# Side-chain swaps in a minibinder against phosphoglycolate phosphatase

The target was phosphoglycolate phosphatase from unclassified Candidatus Latescibacteria.

Target sequence: MIKAVLLDMDGTITKPYIDWRRLREEIGAPEGIPLLDYIYGLPGGEREKALGTLEEREEEAALNAPLEEGAGELLRELRAMGVRTALVTNSNRRCAEIVLRRLGVEPDLVLSREDGRIKPSPDLVRKAVEALGVSPEEAVMVGNGSYDLKASEAAGVRFILLRRPGYEIEHEPSVGSLSEVLVLLGRELCRYTSTDAVTAAGRRASWS

Starting binder sequence: PNLDEMDEEELEAYFDRRLDELLEGFFRLVRRLIEEEGLPESEAKREAFRQYAKSLRATKARVEEALRRARERARRAQ

A model of the two together, with the target as the first chain:
């Protein structure tokens, strides 16, 4: 039985907004390195400037990125069913608070960049599972990016891809909208046996 | 069907069918709203999602109560 749903923030609860390629060019970050790792490797003055640029863009996105349709409804329905929820984001806590205020619905837990090693490290996902008091097999992560997928896999947590135009991630199960998550998980939210959950997830993974 | 006459295995099979029927009903409603009422696909899915979510929540509550009662009956019969 699924007892917890973990959600990414940028590009999942909000629509994609940050132009990461342009931001990397502005900071001078080479491709293939996580942006924050590059920034923290810079000398003090350069690091402070680059971090400020990143945080400014993240705040702009938190204030202005359109909310994904169905995000608030998903969180409300999961809570009404007694399913625990967490926001697990590589963004900072201030940005998470801004987005959640706009959304008008609070998850049971918010883990941000300050709370551990960011995705693709499994650290934040493991911390979420532990804090919610569930096993990895009782949780599902929903996200739009390869970092979400990698973090979830390393933590032993199943992943549902939210498909985005222009994103070339091949993964099943996947959904076209957050509303489809409850449809995909319906049986597993109601059942007690992990064997039945695996079978049901396999059948439903092909519906979209 | 009388849920109080079912054992735990019978209840699980019954609710499996009910959950499959809810999923089938979701897809039928999406199709109907598009084809018969002319809604855009996104609006049809949103309405069908609202109805499915209510039914799913109600079904979850029924599963939990029915299994609890069946386990109690099994305990008393021993």
């Amino acid at each position: 039985m699924i007892k917890a749903v973990l959600l990414d923030m940028d590009g999942t609860i909000t629509k994609p907004y940050i132009d990461w390629r342009r931001l990397r060019e502005e900071i001078g970050a080479p491709e293939g390195i996580p942006l924050l790792d590059y920034i923290y490797g810079l000398p003090g003055g350069e690091r402070e400037k680059a971090l400020g640029t990143l945080e400014e863009r993240e705040e702009e996105a938190a204030l202005n990125a359109p909310l994904e349709e169905g995000a608030g409804e998903l969180l409300r329905e999961l809570r009404a069913m007694g399913v625990r929820t967490a926001l697990v984001t590589n963004s900072n806590r201030r940005c998470a608070e801004i987005v959640l205020r706009r959304l008008g619905v609070e998850p049971d837990l918010v883990l941000s960049r300050e709370d551990g090693r960011i995705k693709p490290s499994p650290d934040l996902v493991r911390k979420a599972v532990e804090a919610l008091g569930v096993s990895p097999e009782e949780a599902v992560m929903v996200g739009n990016g390869s970092y979400d997928l990698k973090a979830s896999e390393a933590a032993g947590v199943r992943f549902i891809l939210l498909r985005r135009p222009g994103y070339e991630i091949e993964h099943e199960p996947s959904v076209g909208s957050l509303s489809e998550v409850l449809v995909l998980l319906g049986r597993e939210l109601c059942r007690y046996t992990s064997t039945d959950a695996v079978t049901a997830a396999g059948r439903r993974a092909s519906w979209s | 069907p009388n849920l109080d006459e079912m054992d735990e295995e019978e209840l699980e099979a019954y609710f499996d069918r009910r959950l499959d029927e809810l999923l089938e009903g979701f897809f039928r409603l999406v199709r109907r709203l598009i084809e018969e009422e002319g809604l855009p696909e996104s609006e049809a899915k949103r309405e069908a999602f609202r109805q499915y979510a209510k039914s799913l929540r109600a079904t979850k509550a029924r599963v939990e109560e029915a299994l609890r009662r069946a386990r109690e009956r099994a305990r008393r019969a021993q």

All structures and binding effects described here were computed, not measured.

1. The first variant made two swaps, R46Y and R50N, in the second helix of the starting design, which served as the reference (the best design so far, on which each variant was built). Binder Arg46 had grazed target Glu69 and Glu73, and binder Arg50 had just reached that same Glu73. The variant was a far poorer predicted binder and was dropped. It could not be placed on the target with confidence. Both swaps removed positive charge beside an acidic patch, so the arginines may have mattered more than their light contacts suggested.

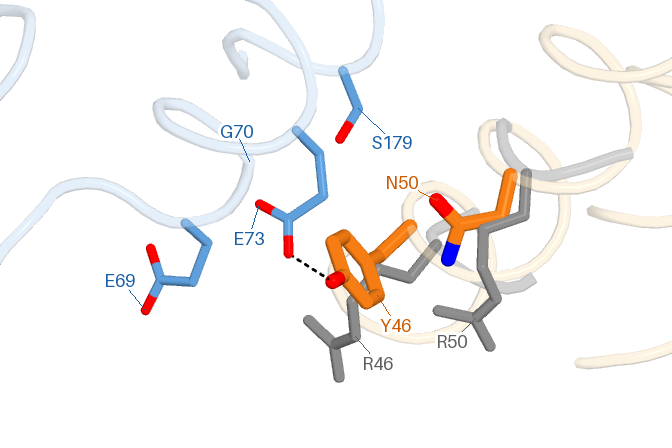
The R46Y and R50N swaps, with old side chains in gray, new ones in orange, and target Glu69, Gly70, Glu73 and Ser179 in blue. The close-ups each come from a single predicted structure, whose polar contacts are dashed; the description keeps to bonds found in a majority of the models.

2. L56H replaced a leucine in the binder's second helix that had rested against target Met81, Gly186 and Cys190. The result was a poorer predicted binder, and the reference stood. The binder adopted a different pose, in which its His56 formed a hydrogen bond to target Glu59. A polar ring probably suited the original, largely nonpolar patch less well than leucine. A new hydrogen bond need not be a gain when it comes with a rearranged interface.

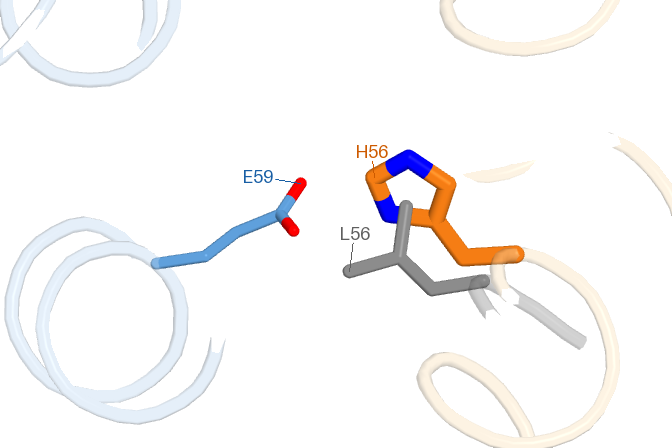
L56H and target Glu59, with the old binder laid onto the new pose.

3. Y52M and V63I both altered the second helix, where binder Tyr52 had lain against target Val183 and binder Val63 had only brushed target Cys190. Together they gave a much poorer predicted binder, and neither was kept. No reliable pose emerged. Flexible methionine may have been a weak substitute for a flat, rigid ring, although the extra bulk of isoleucine could also have contributed.

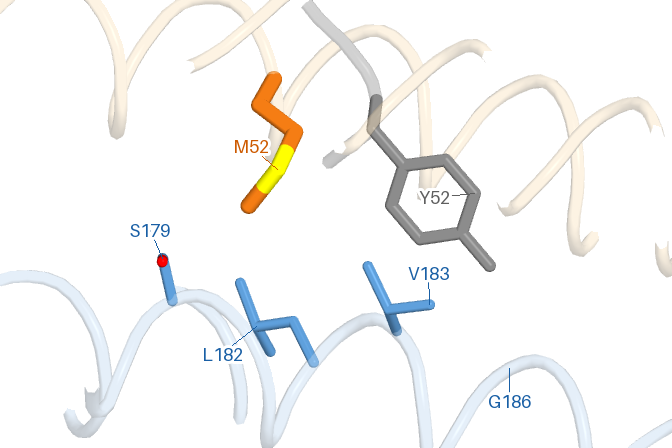
Y52M beside target Ser179, Leu182, Val183 and Gly186.

4. The next variant paired R17Q with Y52F. Binder Arg17, in the first helix, had made no lasting contact with the target, while binder Tyr52 had covered target Val183. This was a poorer predicted binder than the reference and was set aside. Its placement was uncertain, so contacts could not explain the result. Phenylalanine lacks only the hydroxyl of tyrosine, which hinted at a role for that group, but the lost arginine charge was another possible cause.

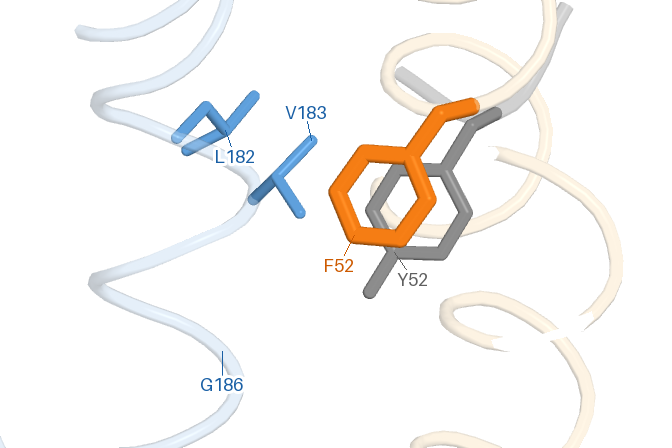
Y52F with target Leu182, Val183 and Gly186.

5. R46F and L56P were tried together in the second helix. Binder Arg46 had skimmed target Glu69 and Glu73, and binder Leu56 had sat against target Met81, Gly186 and Cys190. A far poorer predicted binder resulted, leaving the reference unchanged. The prediction offered no trustworthy pose. Proline lacks the backbone amide hydrogen that a helix uses for hydrogen bonding, making it a plausible culprit, though its effect was not separated from that of R46F.

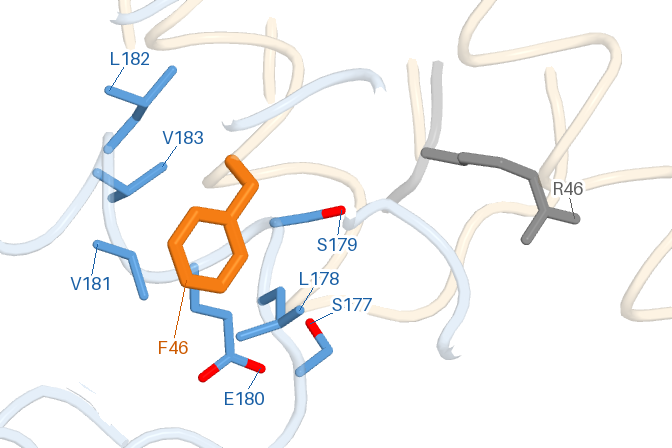
R46F near target residues Ser177 through Val183, with the variant laid onto the earlier design's pose.

6. L19M changed a leucine in the binder's first helix that had leaned on target Arg187 and Cys190. This swap made a poorer predicted binder and was not carried forward. Binder Met19 still met target Arg187, but now touched target Gly186 in place of Cys190. Although both side chains are hydrophobic, branched leucine probably fitted this surface better than the more flexible methionine.

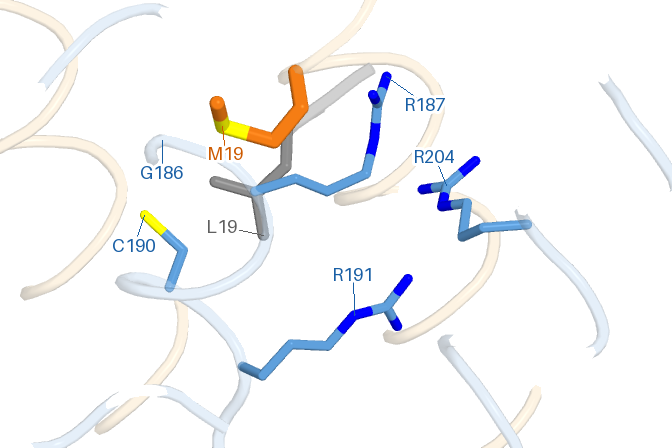
L19M among target Gly186, Arg187, Cys190, Arg191 and Arg204.

7. K45D reversed the charge of binder Lys45, a second-helix residue that had formed a salt bridge with target Glu180. The variant was a much poorer predicted binder, so the lysine stayed. No dependable arrangement of the complex was found. The likely reason was electrostatic: aspartate could not preserve the salt bridge and would have brought one negative charge toward another.

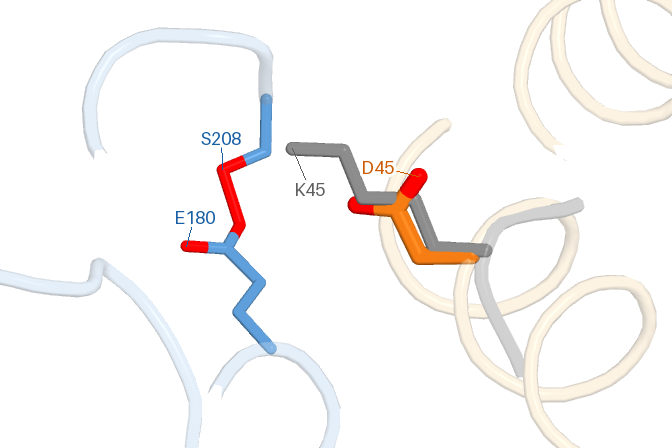
K45D with target Glu180 and Ser208.

8. F26I and R57T changed one position in each helix. Binder Phe26 had pressed against target Val183 and Trp207, while binder Arg57 had formed a salt bridge with target Glu77 and lain along target Ala80 and Met81. The pair produced a far poorer predicted binder and was discarded. Its pose was too uncertain to interpret. Threonine is too short and too neutral to take over the arginine's roles, and isoleucine lacks an aromatic face, so either swap could have been responsible.

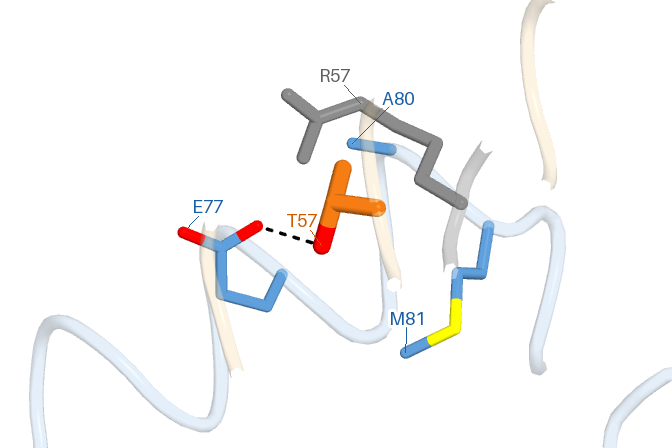
R57T opposite target Glu77, Ala80 and Met81.

9. R46Q and Y52W replaced binder Arg46, at the fringe of target Glu69 and Glu73, and binder Tyr52, which had rested on target Val183. Compared with the reference, this was a much poorer predicted binder, and it went no further. The binder had no well-defined position on the target. Tryptophan may have been too large for the site, or neutral glutamine may have given up a useful attraction to the glutamates.

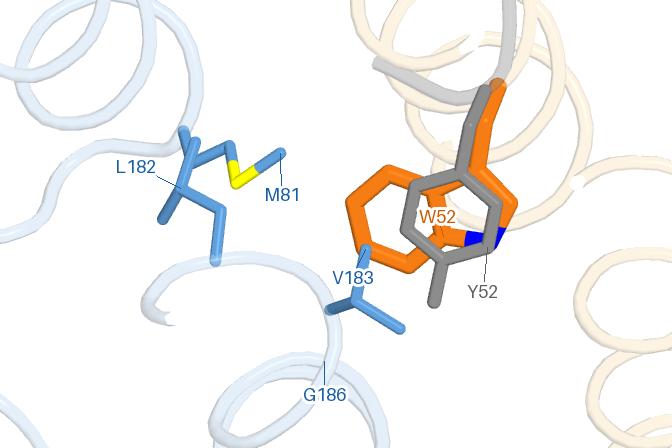
Y52W near target Met81, Leu182, Val183 and Gly186.

10. L19F was combined with Y52H. In the reference, binder Leu19 had contacted target Arg187 and Cys190, and binder Tyr52 had contacted target Val183. The combination was a poorer predicted binder and was not retained. Binder Phe19 spread across target Gly186, Arg187, Cys190 and Tyr192, and binder His52 stayed on target Val183, but the salt bridge from binder Asp16 to target Arg191 disappeared. That loss or the smaller, more polar histidine may have outweighed the broader packing, if the phenylalanine offered any benefit at all.

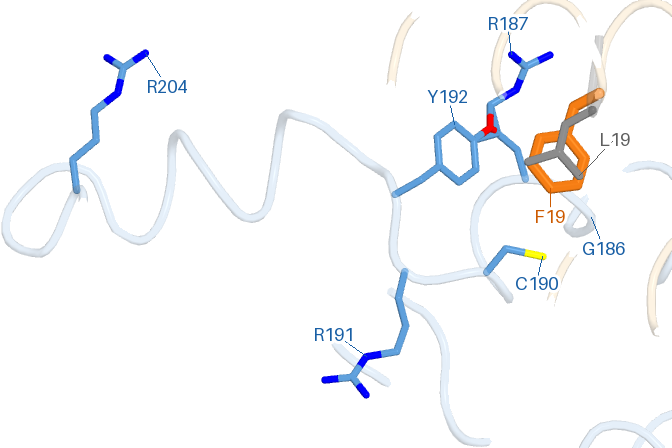
L19F amid target Gly186, Arg187, Cys190, Arg191, Tyr192 and Arg204.

11. K60V replaced a lysine in the binder's second helix that had stretched along target Met81 and Cys190 and hydrogen-bonded to the backbone of target Leu189. It yielded a far poorer predicted binder, and the reference held. The new contacts could not be assigned with confidence. Lysine offers both a long hydrocarbon stem and a hydrogen-bonding tip, and valine probably lacked the reach of the first as well as the chemistry of the second. Valine is also less favorable in helices.

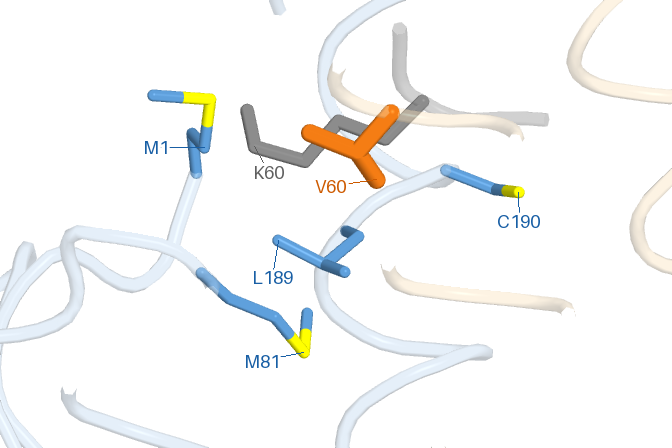
K60V with target Met1, Met81, Leu189 and Cys190.

12. D20Y exchanged binder Asp20, the first-helix partner in a salt bridge with target Arg187, for an aromatic residue. The outcome was a much poorer predicted binder, so the aspartate was kept. No credible pose was obtained. Tyrosine can stack against arginine, but here it apparently could not replace a small, negatively charged side chain.

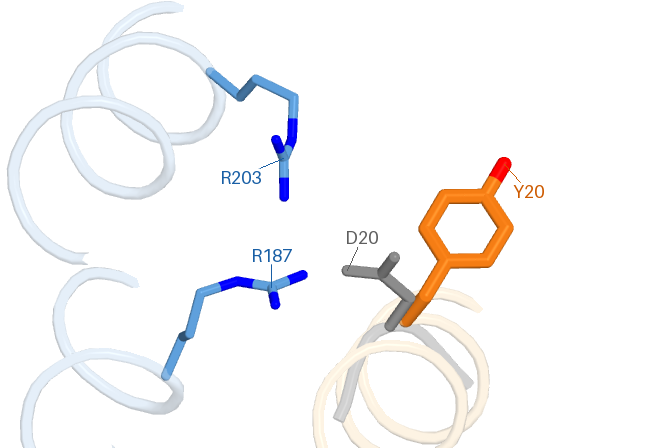
D20Y near target Arg187 and Arg203, with the variant laid onto the earlier design's pose.

13. K45Y and E64W put aromatic rings at two charged positions in the second helix. Binder Lys45 had paired with target Glu180, and binder Glu64 had made only glancing contact with target Tyr192. This variant was a far poorer predicted binder and was dropped. Its position on the target remained unresolved. Loss of the lysine's salt bridge would fit the result of K45D, although the bulky tryptophan could have added a cost of its own.

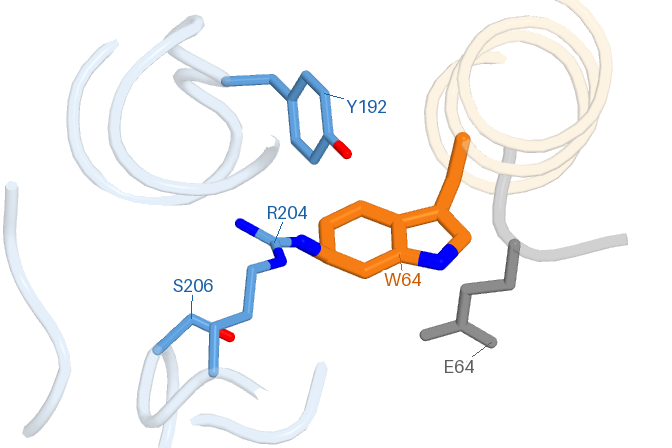
E64W beside target Tyr192, Arg204 and Ser206.

14. F26Y added a hydroxyl to binder Phe26, whose ring had projected from the first helix onto target Val183 and Trp207. The variant was a better predicted binder and became the reference. Binder Tyr26 kept the contact with target Val183 but no longer lay against Trp207. The contacts did not explain the gain, though a polar tip may have suited a partly exposed position.

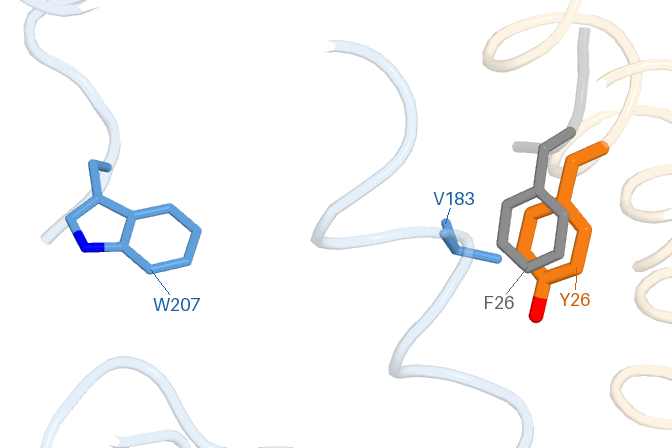
F26Y with target Val183 and Trp207.

15. S42R and L67F were made in the second helix of the design carrying F26Y. In that reference, neither binder Ser42 nor binder Leu67 had touched the target consistently. The pair gave a better predicted binder, and both swaps passed into the new reference. Binder Arg42 formed salt bridges with Glu68 and Glu69 in a target loop, despite coming near the positive charge of target Lys15. Binder Phe67 settled against target Tyr192. Charge pairing, aromatic packing or both could have helped, since neither swap was tested alone.

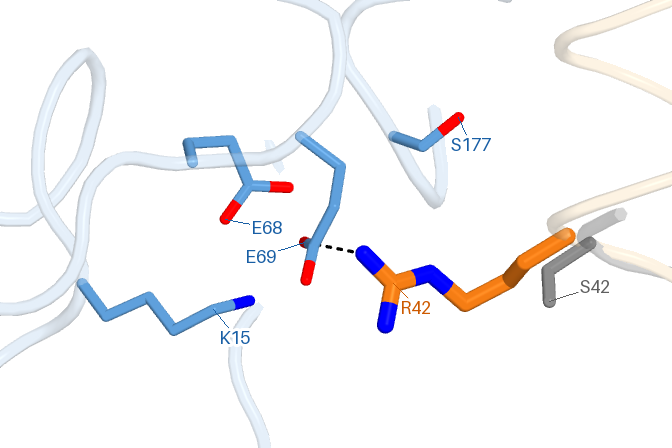
S42R among target Lys15, Glu68, Glu69 and Ser177.

16. L23F enlarged a side chain in the first helix, while L56V shortened one in the second. Binder Leu23 had scarcely reached target Val183, whereas binder Leu56 had nestled among target Met81, Leu182, Gly186 and Cys190. This was a far poorer predicted binder, and variant 15 remained the reference. The pose shifted, with binder Phe23 lying on target Val183 and binder Val56 retaining only target Met81 and Gly186. New contacts appeared elsewhere, including a hydrogen bond from binder Tyr52 to the backbone of target Val183, but binder Arg42 lost its salt bridge to target Glu68. Valine may have underfilled the leucine's site, or phenylalanine may have pushed the binder out of position.

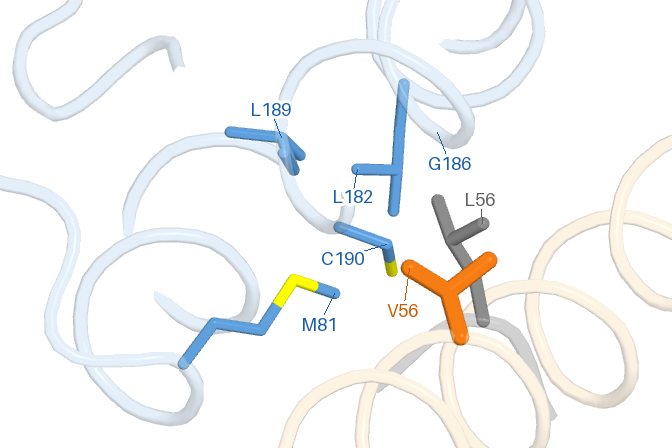
L56V facing target Met81, Leu182, Gly186, Leu189 and Cys190.

17. G25A added a methyl group to binder Gly25, a first-helix residue without persistent target contact. The variant was about as good a predicted binder as the reference, and the swap was not adopted. Binder Ala25 likewise made no regular contact. Alanine generally stabilizes a helix relative to glycine, but any such benefit seemed to matter little here.

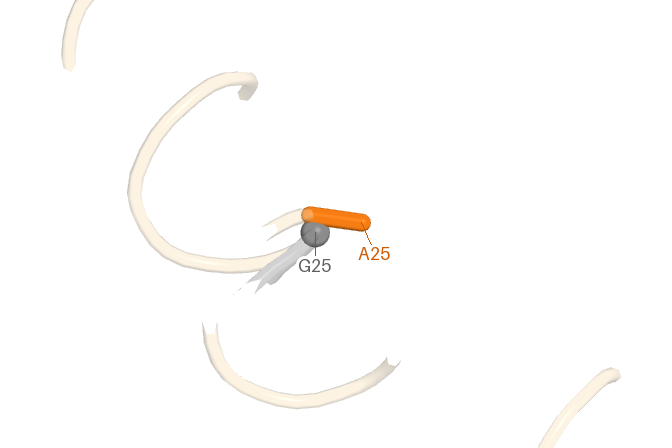
G25A, with no target residue close enough to be drawn.

18. F27E and F49A each removed a phenylalanine. Binder Phe27, in the first helix, had held no stable target contact in the reference, while binder Phe49, in the second, had lain against target Glu73, Glu77, Ser179 and Leu182. The result was a better predicted binder, which became the reference. Binder Glu27 also lacked a stable contact, and binder Ala49 touched only target Ser179. Nearby, binder Arg46 gained packing against target Ser179, as did binder Tyr52 against target Gly186. Removing a large ring from a partly acidic surface may have let its neighbors settle closer, although a contribution from F27E could not be excluded.

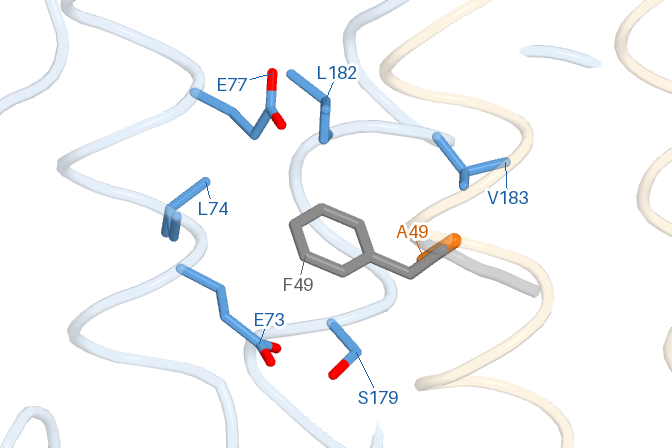
F49A with target Glu73, Leu74, Glu77, Ser179, Leu182 and Val183.

The best design overall was variant 18, which carried F26Y, F27E, S42R, F49A and L67F. It was a far better predicted binder than the starting design, and its interface was modelled with confidence.

Final binder sequence: PNLDEMDEEELEAYFDRRLDELLEGYERLVRRLIEEEGLPEREAKREAARQYAKSLRATKARVEEAFRRARERARRAQ

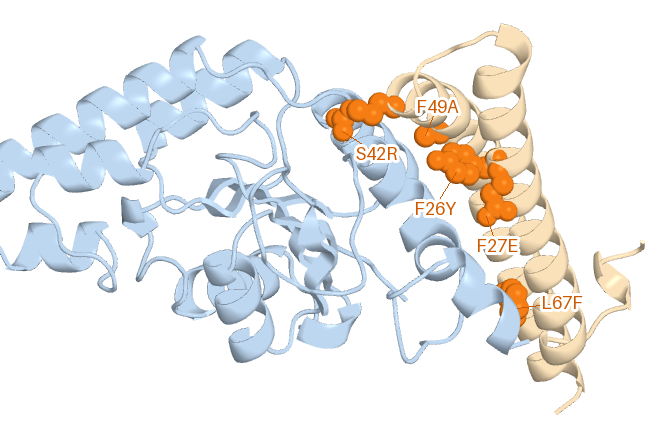
The whole final complex, with the target in pale blue, the binder in pale orange and the side chains that differ from the start as orange spheres.

Against this target, the predictions favored a closely fitted, mostly nonpolar center. Binder Leu56 lay among target Met81, Leu182, Gly186 and Cys190, binder Tyr52 covered target Val183 and Gly186, and binder Leu19 met target Arg187 and Cys190. Every variant that changed one of these binder residues fared worse, although Tyr52 was never swapped alone. Tyrosine was preferred to phenylalanine at binder position 26, beside target Val183. A small residue at binder position 49 and an aromatic one at 67, against target Tyr192, also appeared favorable, with support only from paired swaps.

Around that center, the predictions favored complementary charges. Binder Asp16 and Asp20 faced target Arg187. Along the second helix, binder Arg42 paired with target Glu68 and Glu69, binder Lys45 with target Glu180, binder Arg46 and Arg50 with target Glu73, and binder Arg57 with target Glu77. Binder Lys60 supplied both length for packing and a donor for the backbone of target Leu189. The changes to avoid, on this computed evidence, were removing or reversing these charges, shortening binder Lys60, and trading the central leucines or binder Tyr52 for other shapes, even chemically similar ones.